# Side-chain requirements of a minibinder for a CsbD-like protein

The target is a CsbD-like domain-containing protein from Acidobacteriota: MHHDEIKGKVEQGQGKLKQVIGRATADQRLRDEGVADEVAGEAREDVGRAKRKIGEAIEDVGERIKR

The starting design is a 94-residue minibinder: HEEEEEEEELEEEIEENLAELEEELAFMQELAEKIIDIRNRIEEVEEDEEDPDSPELRRLIRRLIRLLIKLYFHAVKAQEIIERILDLDEKMDD

The site is largely helical. Binder helix 1 runs along the target from M1 to A24, while helix 2 meets target V47 to I65 and continues past target V10 to H3. All structures here are modeled, so every effect on binding is a prediction and not a measurement.

Each mutant is compared with the parent sequence, meaning the best design so far. Residues belong to the binder unless assigned to the target.

## The contact faces of helices 1 and 2

Here L18Y with M28L is examined. Predicted binding is diminished. Y18 keeps target K9 but loses M1, L28 only grazes target L17 and V20, and Q29 leaves target V20. Thinner packing along helix 1 is a plausible cause.

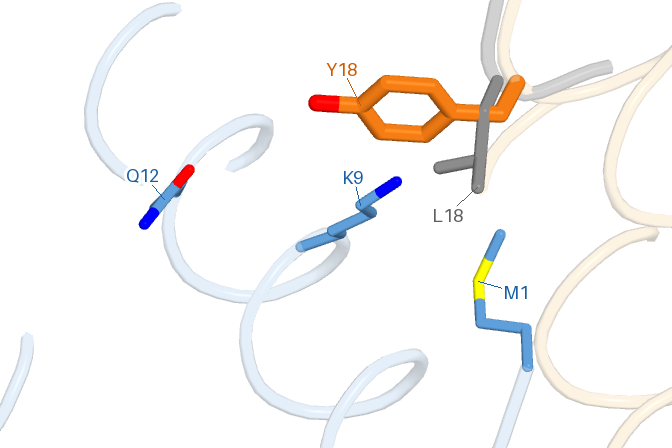
L18Y near target M1, K9 and Q12, with the old side chain gray, the new one orange and target residues blue. Here and below, any dashes link polar atoms that lie close in one sampled model; some don't hold up in repeat predictions, and the text doesn't count them.

The mutant carrying I61W, L64V, L71Y and Y72I falls far short of the parent sequence in predicted binding. No reliable complex emerges. The original residues line target K51, I54, V61 and I65, so reshaping them together may spoil the fit of helix 2.

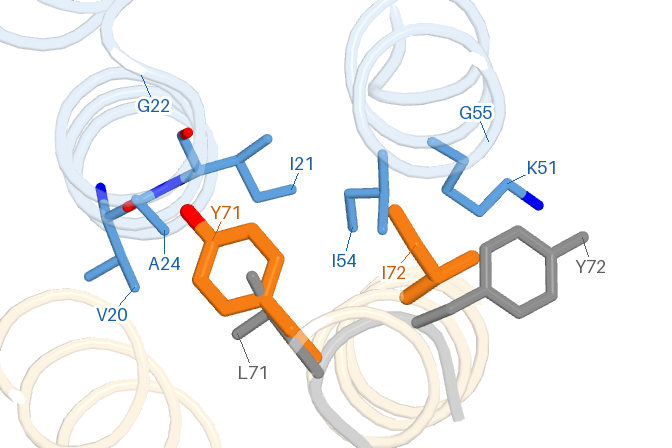
L71Y and Y72I, overlaid on the parent pose, near target V20, A24, K51 and I54.

Binding after Q29A, I36V, I82M and D94E is predicted to be stronger. Whereas I82 reaches only target Q14, the longer, flexible M82 also covers V10 and G13, which may explain the gain. V36 retains target R23, A29 largely withdraws from target V20, and position 94 still has no stable partner. This mutant becomes the parent sequence.

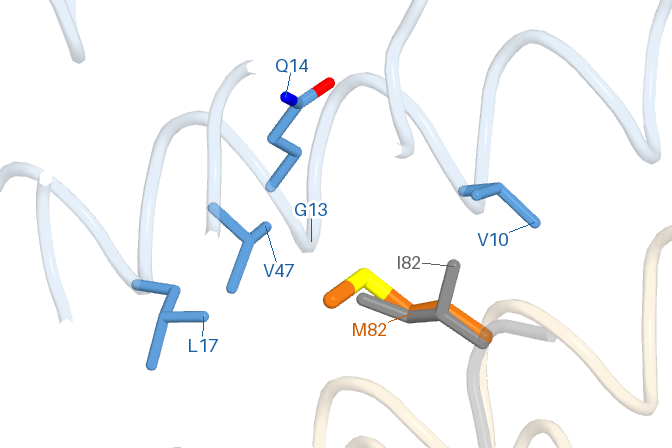
I82M beside target V10, G13, Q14 and L17.

The pair L18N and L71I is examined next. Predicted binding is greatly diminished, and the binder finds no dependable placement. Polar asparagine may poorly replace the leucine against target M1 and K9, while isoleucine changes the branching beside target I54.

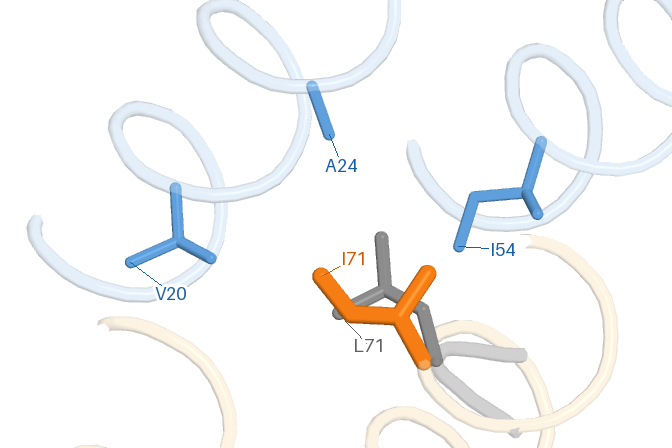
L71I, overlaid on the parent pose, near target V20, A24 and I54.

## Around the target's C-terminal end

With E15K, L25M, I65Q and D93E, the binder roughly matches the parent sequence in predicted binding. K15 gives up a faint contact with target M1, and M25 keeps target K16 and L17 but loses G13. Q65 and R62 reach target I65, and E93 hydrogen-bonds to target H3. Gains and losses may cancel, and the swaps are not kept.

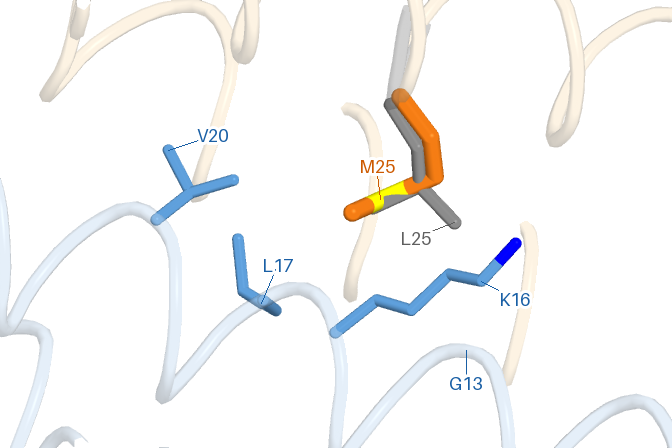
L25M beside target G13, K16, L17 and V20.

Binding after L25D, E33R, I61F and L64I is predicted to be much weaker. Short, charged D25 abandons target L17 and only skims G13 and K16, making it the likeliest culprit. R33 loses a marginal contact with target R23, whereas F61 and I64 both pack against target V61.

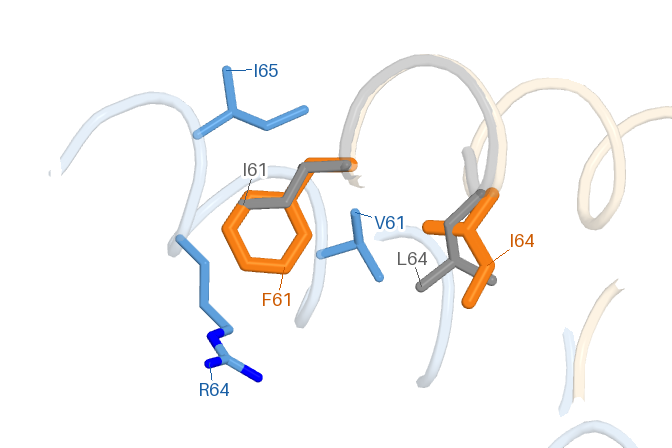
I61F and L64I beside target V61, R64 and I65.

Here M28A is examined with I65T. Modeled binding is diminished. A28 cannot reach target L17 and scarcely meets V20, while T65 loosens from target V61. Both swaps remove nonpolar surface, which a new contact between A75 and target L17 apparently cannot replace.

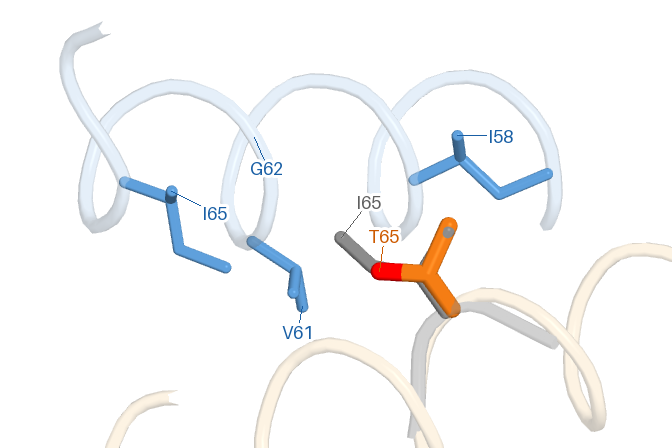
I65T near target I58, V61, G62 and I65.

The binder bearing L64K, I69M, M82Y and D87W substantially underperforms the parent sequence in predicted binding. The model settles on no trustworthy arrangement. A charge facing target V61 and a rigid polar ring near target V10 are possible liabilities, but cannot be separated.

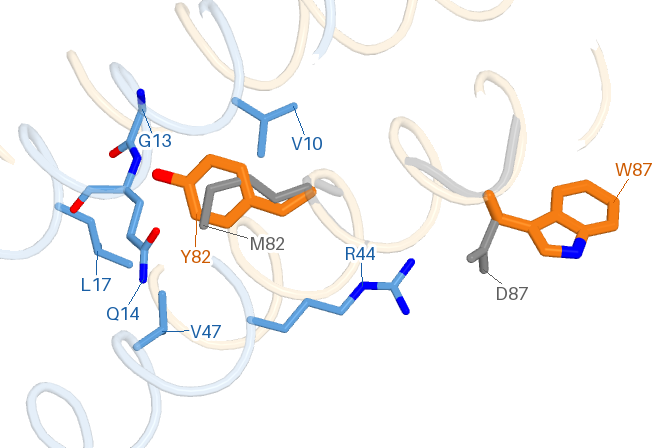
M82Y and D87W, overlaid on the parent pose, near target V10, Q14 and R44.

Binding after E11D, L64V, L71G and L86M is expected to be far weaker. Again the complex is too uncertain to interpret. Valine and glycine shorten the side chains facing target V61 and I54, and glycine generally destabilizes helices. The other swaps alter partners of target M1 and V10.

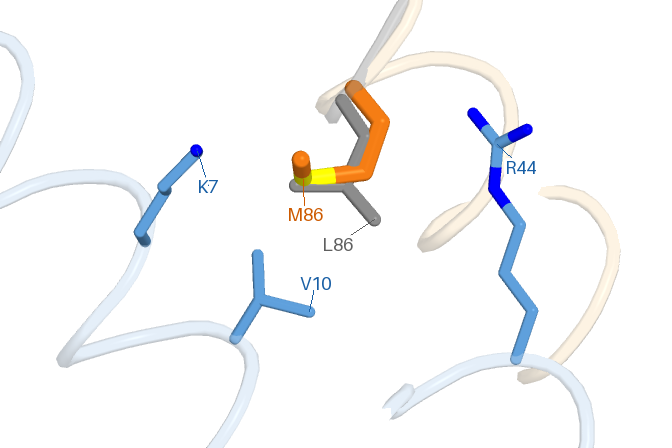
L86M, overlaid on the parent pose, near target K7, V10 and R44.

The next mutant combines M28A, E46I, I61R and M92L. Predicted binding is sharply diminished. I46 cannot form the salt bridge to target R64, and A28 again loses target L17. The binder shifts, pulling L64 and I65 off target V61 and leaving R61 brushing target G34. Losing both anchors may permit this slippage.

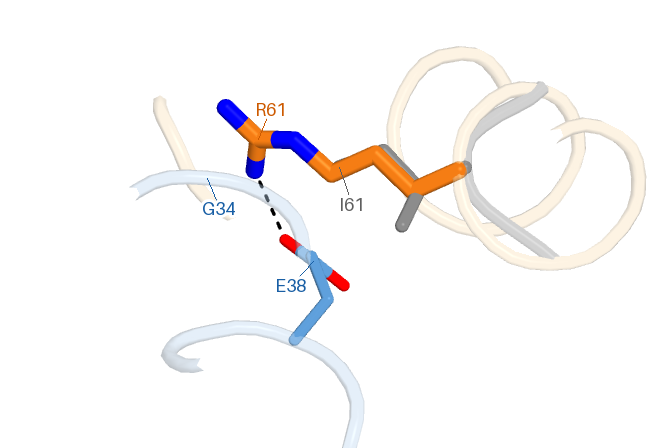
I61R near target G34 and E38, with the old binder overlaid on the new pose.

Carrying I65L and V76N, the binder outperforms the parent sequence in modeled binding. Leucine extends the contact from target V61 alone to I58 and I65 as well, and L68 also reaches target V61. N76 turns a glancing contact with target K51 into a hydrogen bond. Either change could account for the gain, and both enter the parent sequence.

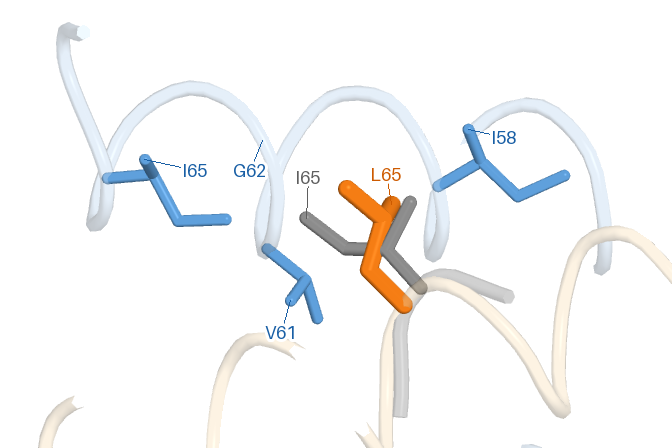
I65L beside target I58, V61, G62 and I65.

## The middle of the target's first helix

Binding after L71E, M82F, E83R and D89E is predicted to be about the same. E71 retains only light contact around target I54, and F82 trades target V10 for L17. E89 loses the hydrogen bond to target H3, while R83 remains unengaged. Leucine at 71 thus appears replaceable, at least in this combination. The parent sequence stays.

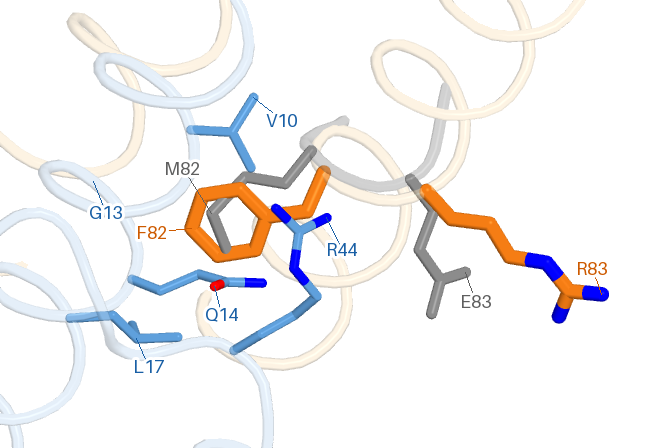
M82F and E83R near target V10, Q14, L17 and R44.

Here A32R and A78F are examined. Predicted binding is essentially unaffected, and neither is retained. R32 spreads from target A24 to V20 and R23, and F78 fills space by target G13, L17 and V47. The benefit may be offset by repulsion from target R23 and by contacts lost at M28 and V36.

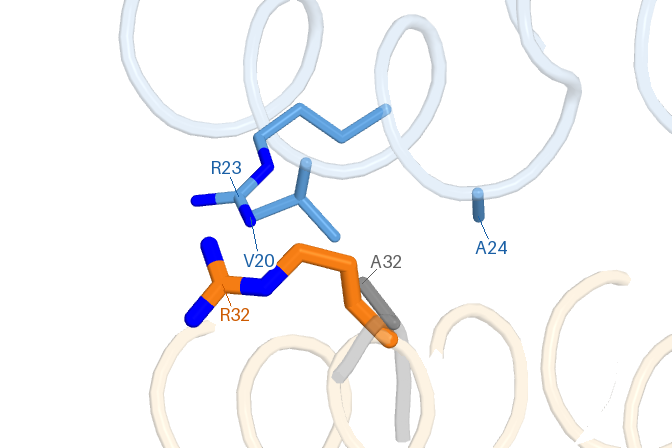
A32R beside target V20, R23 and A24.

The mutant with L18F and E33W is about level with the parent sequence in expected binding. F18 exchanges target M1 for I6 and V10 while keeping K9, and previously unengaged W33 rests on target R23. The added aromatic surface brings no evident advantage and is not adopted.

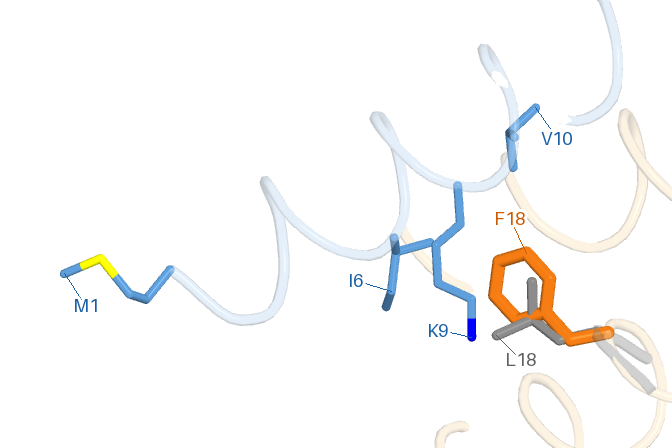
L18F beside target M1, I6, K9 and V10.

Binding after A75I, I85Y, D89M and D93F is predicted to be little changed. I75 firms up loose contacts with target L17, I21, K51 and I54, and Y85 adds target I6. M89 and F93 still touch target H3 but cannot reproduce the aspartates' hydrogen bonds. This apparently even exchange leaves the parent sequence in place.

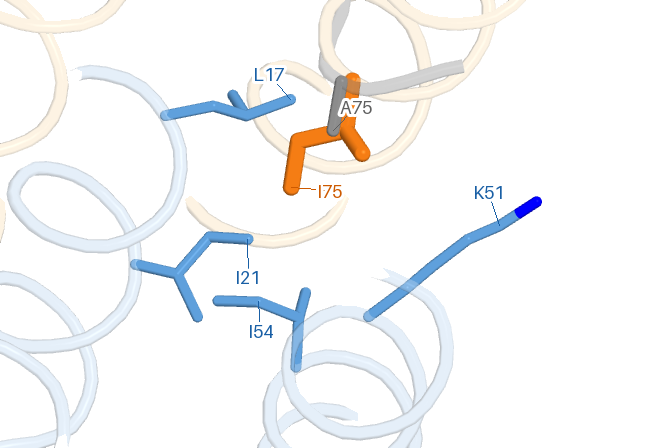
A75I among target L17, I21, K51 and I54.

## The center of helix 2 and the interface margins

The combination E33D, E46L, Y72A and I85V is examined here. Modeled binding is diminished. D33 gains a salt bridge to target R23, but L46 forfeits the one to target R64. A72 removes the ring lying against target K51 and I54, while V85 keeps target V10. The lost ring and ion pair probably outweigh the gain.

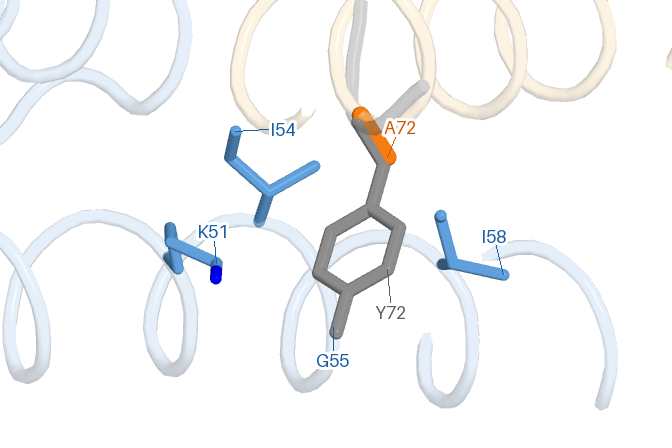
Y72A near target K51, I54, G55 and I58.

With E33N, R39M, L68A and L71F, the binder greatly underperforms the parent sequence in predicted binding. No credible pose results. Methionine cannot replace the hydrogen bond from R39 to the backbone of target A24, and alanine would leave target A57, I58 and V61 less covered. Either might contribute.

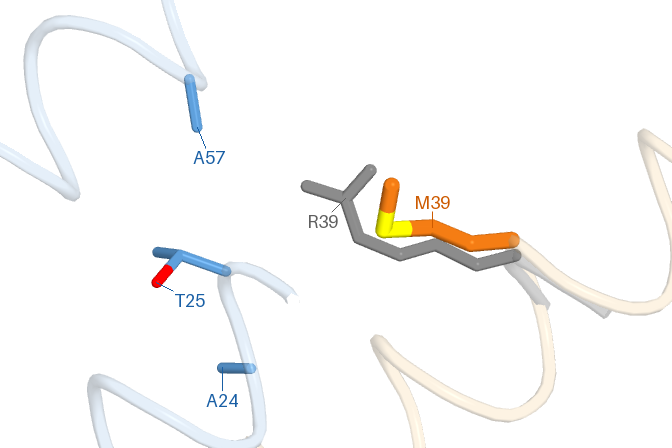
R39M, overlaid on the parent pose, near target A24, T25 and A57.

Binding after L18I, I35L, L65N and L68N is computed to be weaker. I18 and L35 keep their partners, which points toward the asparagines. N65 loses target I58, and N68 loses target A57 and V61, consistent with short amides suiting this nonpolar patch poorly.

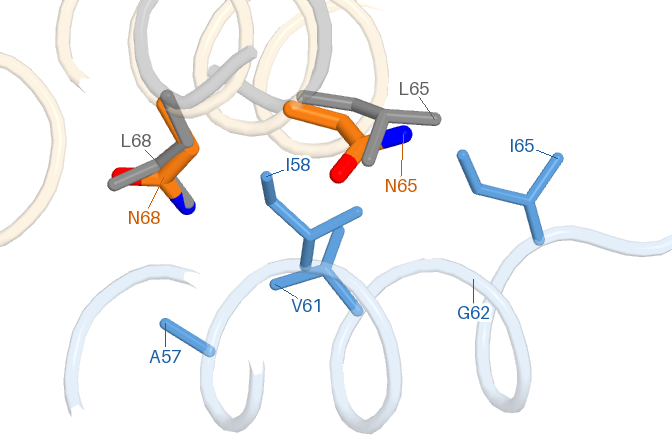
L65N and L68N beside target A57, I58, V61 and I65.

Here I14V, I61R, D89S and D93P are examined. Predicted binding is enhanced. V14 and S89 remain on target I6, and M92 joins them, but both hydrogen bonds to target H3 disappear. R61 preserves packing on target R64 and I65 despite sharing the former's charge. Unlike the earlier I61R mutant, this one retains M28 and E46. The contacts do not readily explain the gain, and all four swaps are carried forward.

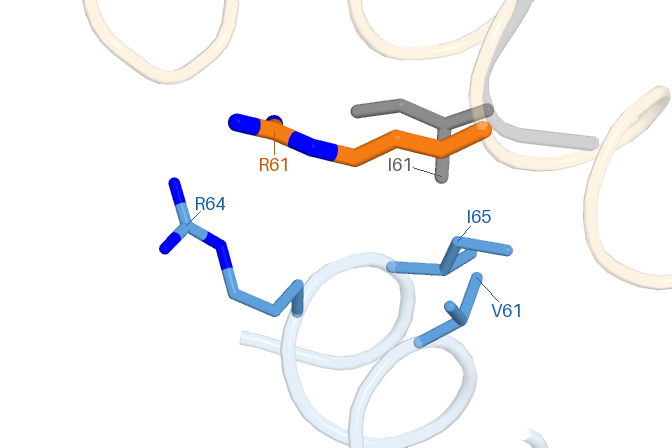
I61R beside target V61, R64 and I65.

## What the target asks of a binder

That mutant is the best design overall: HEEEEEEEELEEEVEENLAELEEELAFMAELAEKIVDIRNRIEEVEEDEEDPDSPELRRLRRRLLRLLIKLYFHANKAQEIMERILDLSEKMPE

It combines I14V, Q29A, I36V, I61R, I65L, V76N, I82M, D89S, D93P and D94E. Its modeled interface is confident, and its predicted binding is far better than that of the starting design.

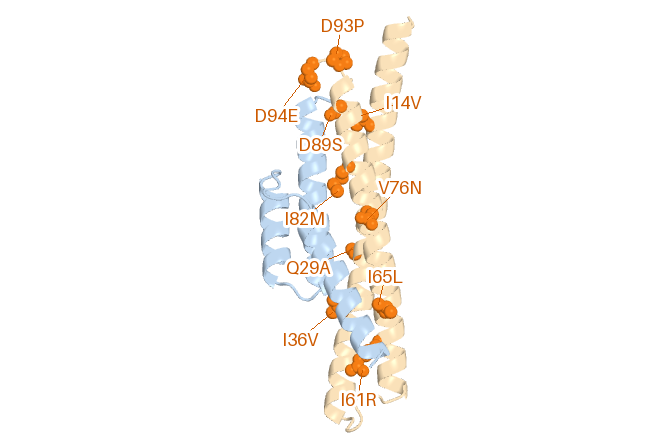
The final complex, with the target pale blue, the binder pale orange and side chains that differ from the start as orange spheres.

Because every mutant carries several swaps, preferences at single positions remain inferences. The predictions favor leucines at binder positions 64, 65 and 68 over the target's nonpolar A57, I58, V61 and I65, with Y72 against target K51 and I54. Along the target's first helix, they favor nonpolar side chains at 18, 25, 28 and 82, with methionine at the latter two.

Polar residues appear best placed where they have a partner: E46 with target R64, N76 and Q79 with target K51, and R39 with the backbone of target A24. Hydrogen bonds to target H3 seem dispensable, and extra bulk at 33, 75, 78 or 85 brings no clear predicted benefit.

The predictions argue against shortening M28, L68 or Y72, replacing L64, removing the charge at 46, or placing short polar side chains at 18, 25, 65 or 68. Position 71 also calls for caution, since every mutant altering it loses a reliable pose except the one with glutamate.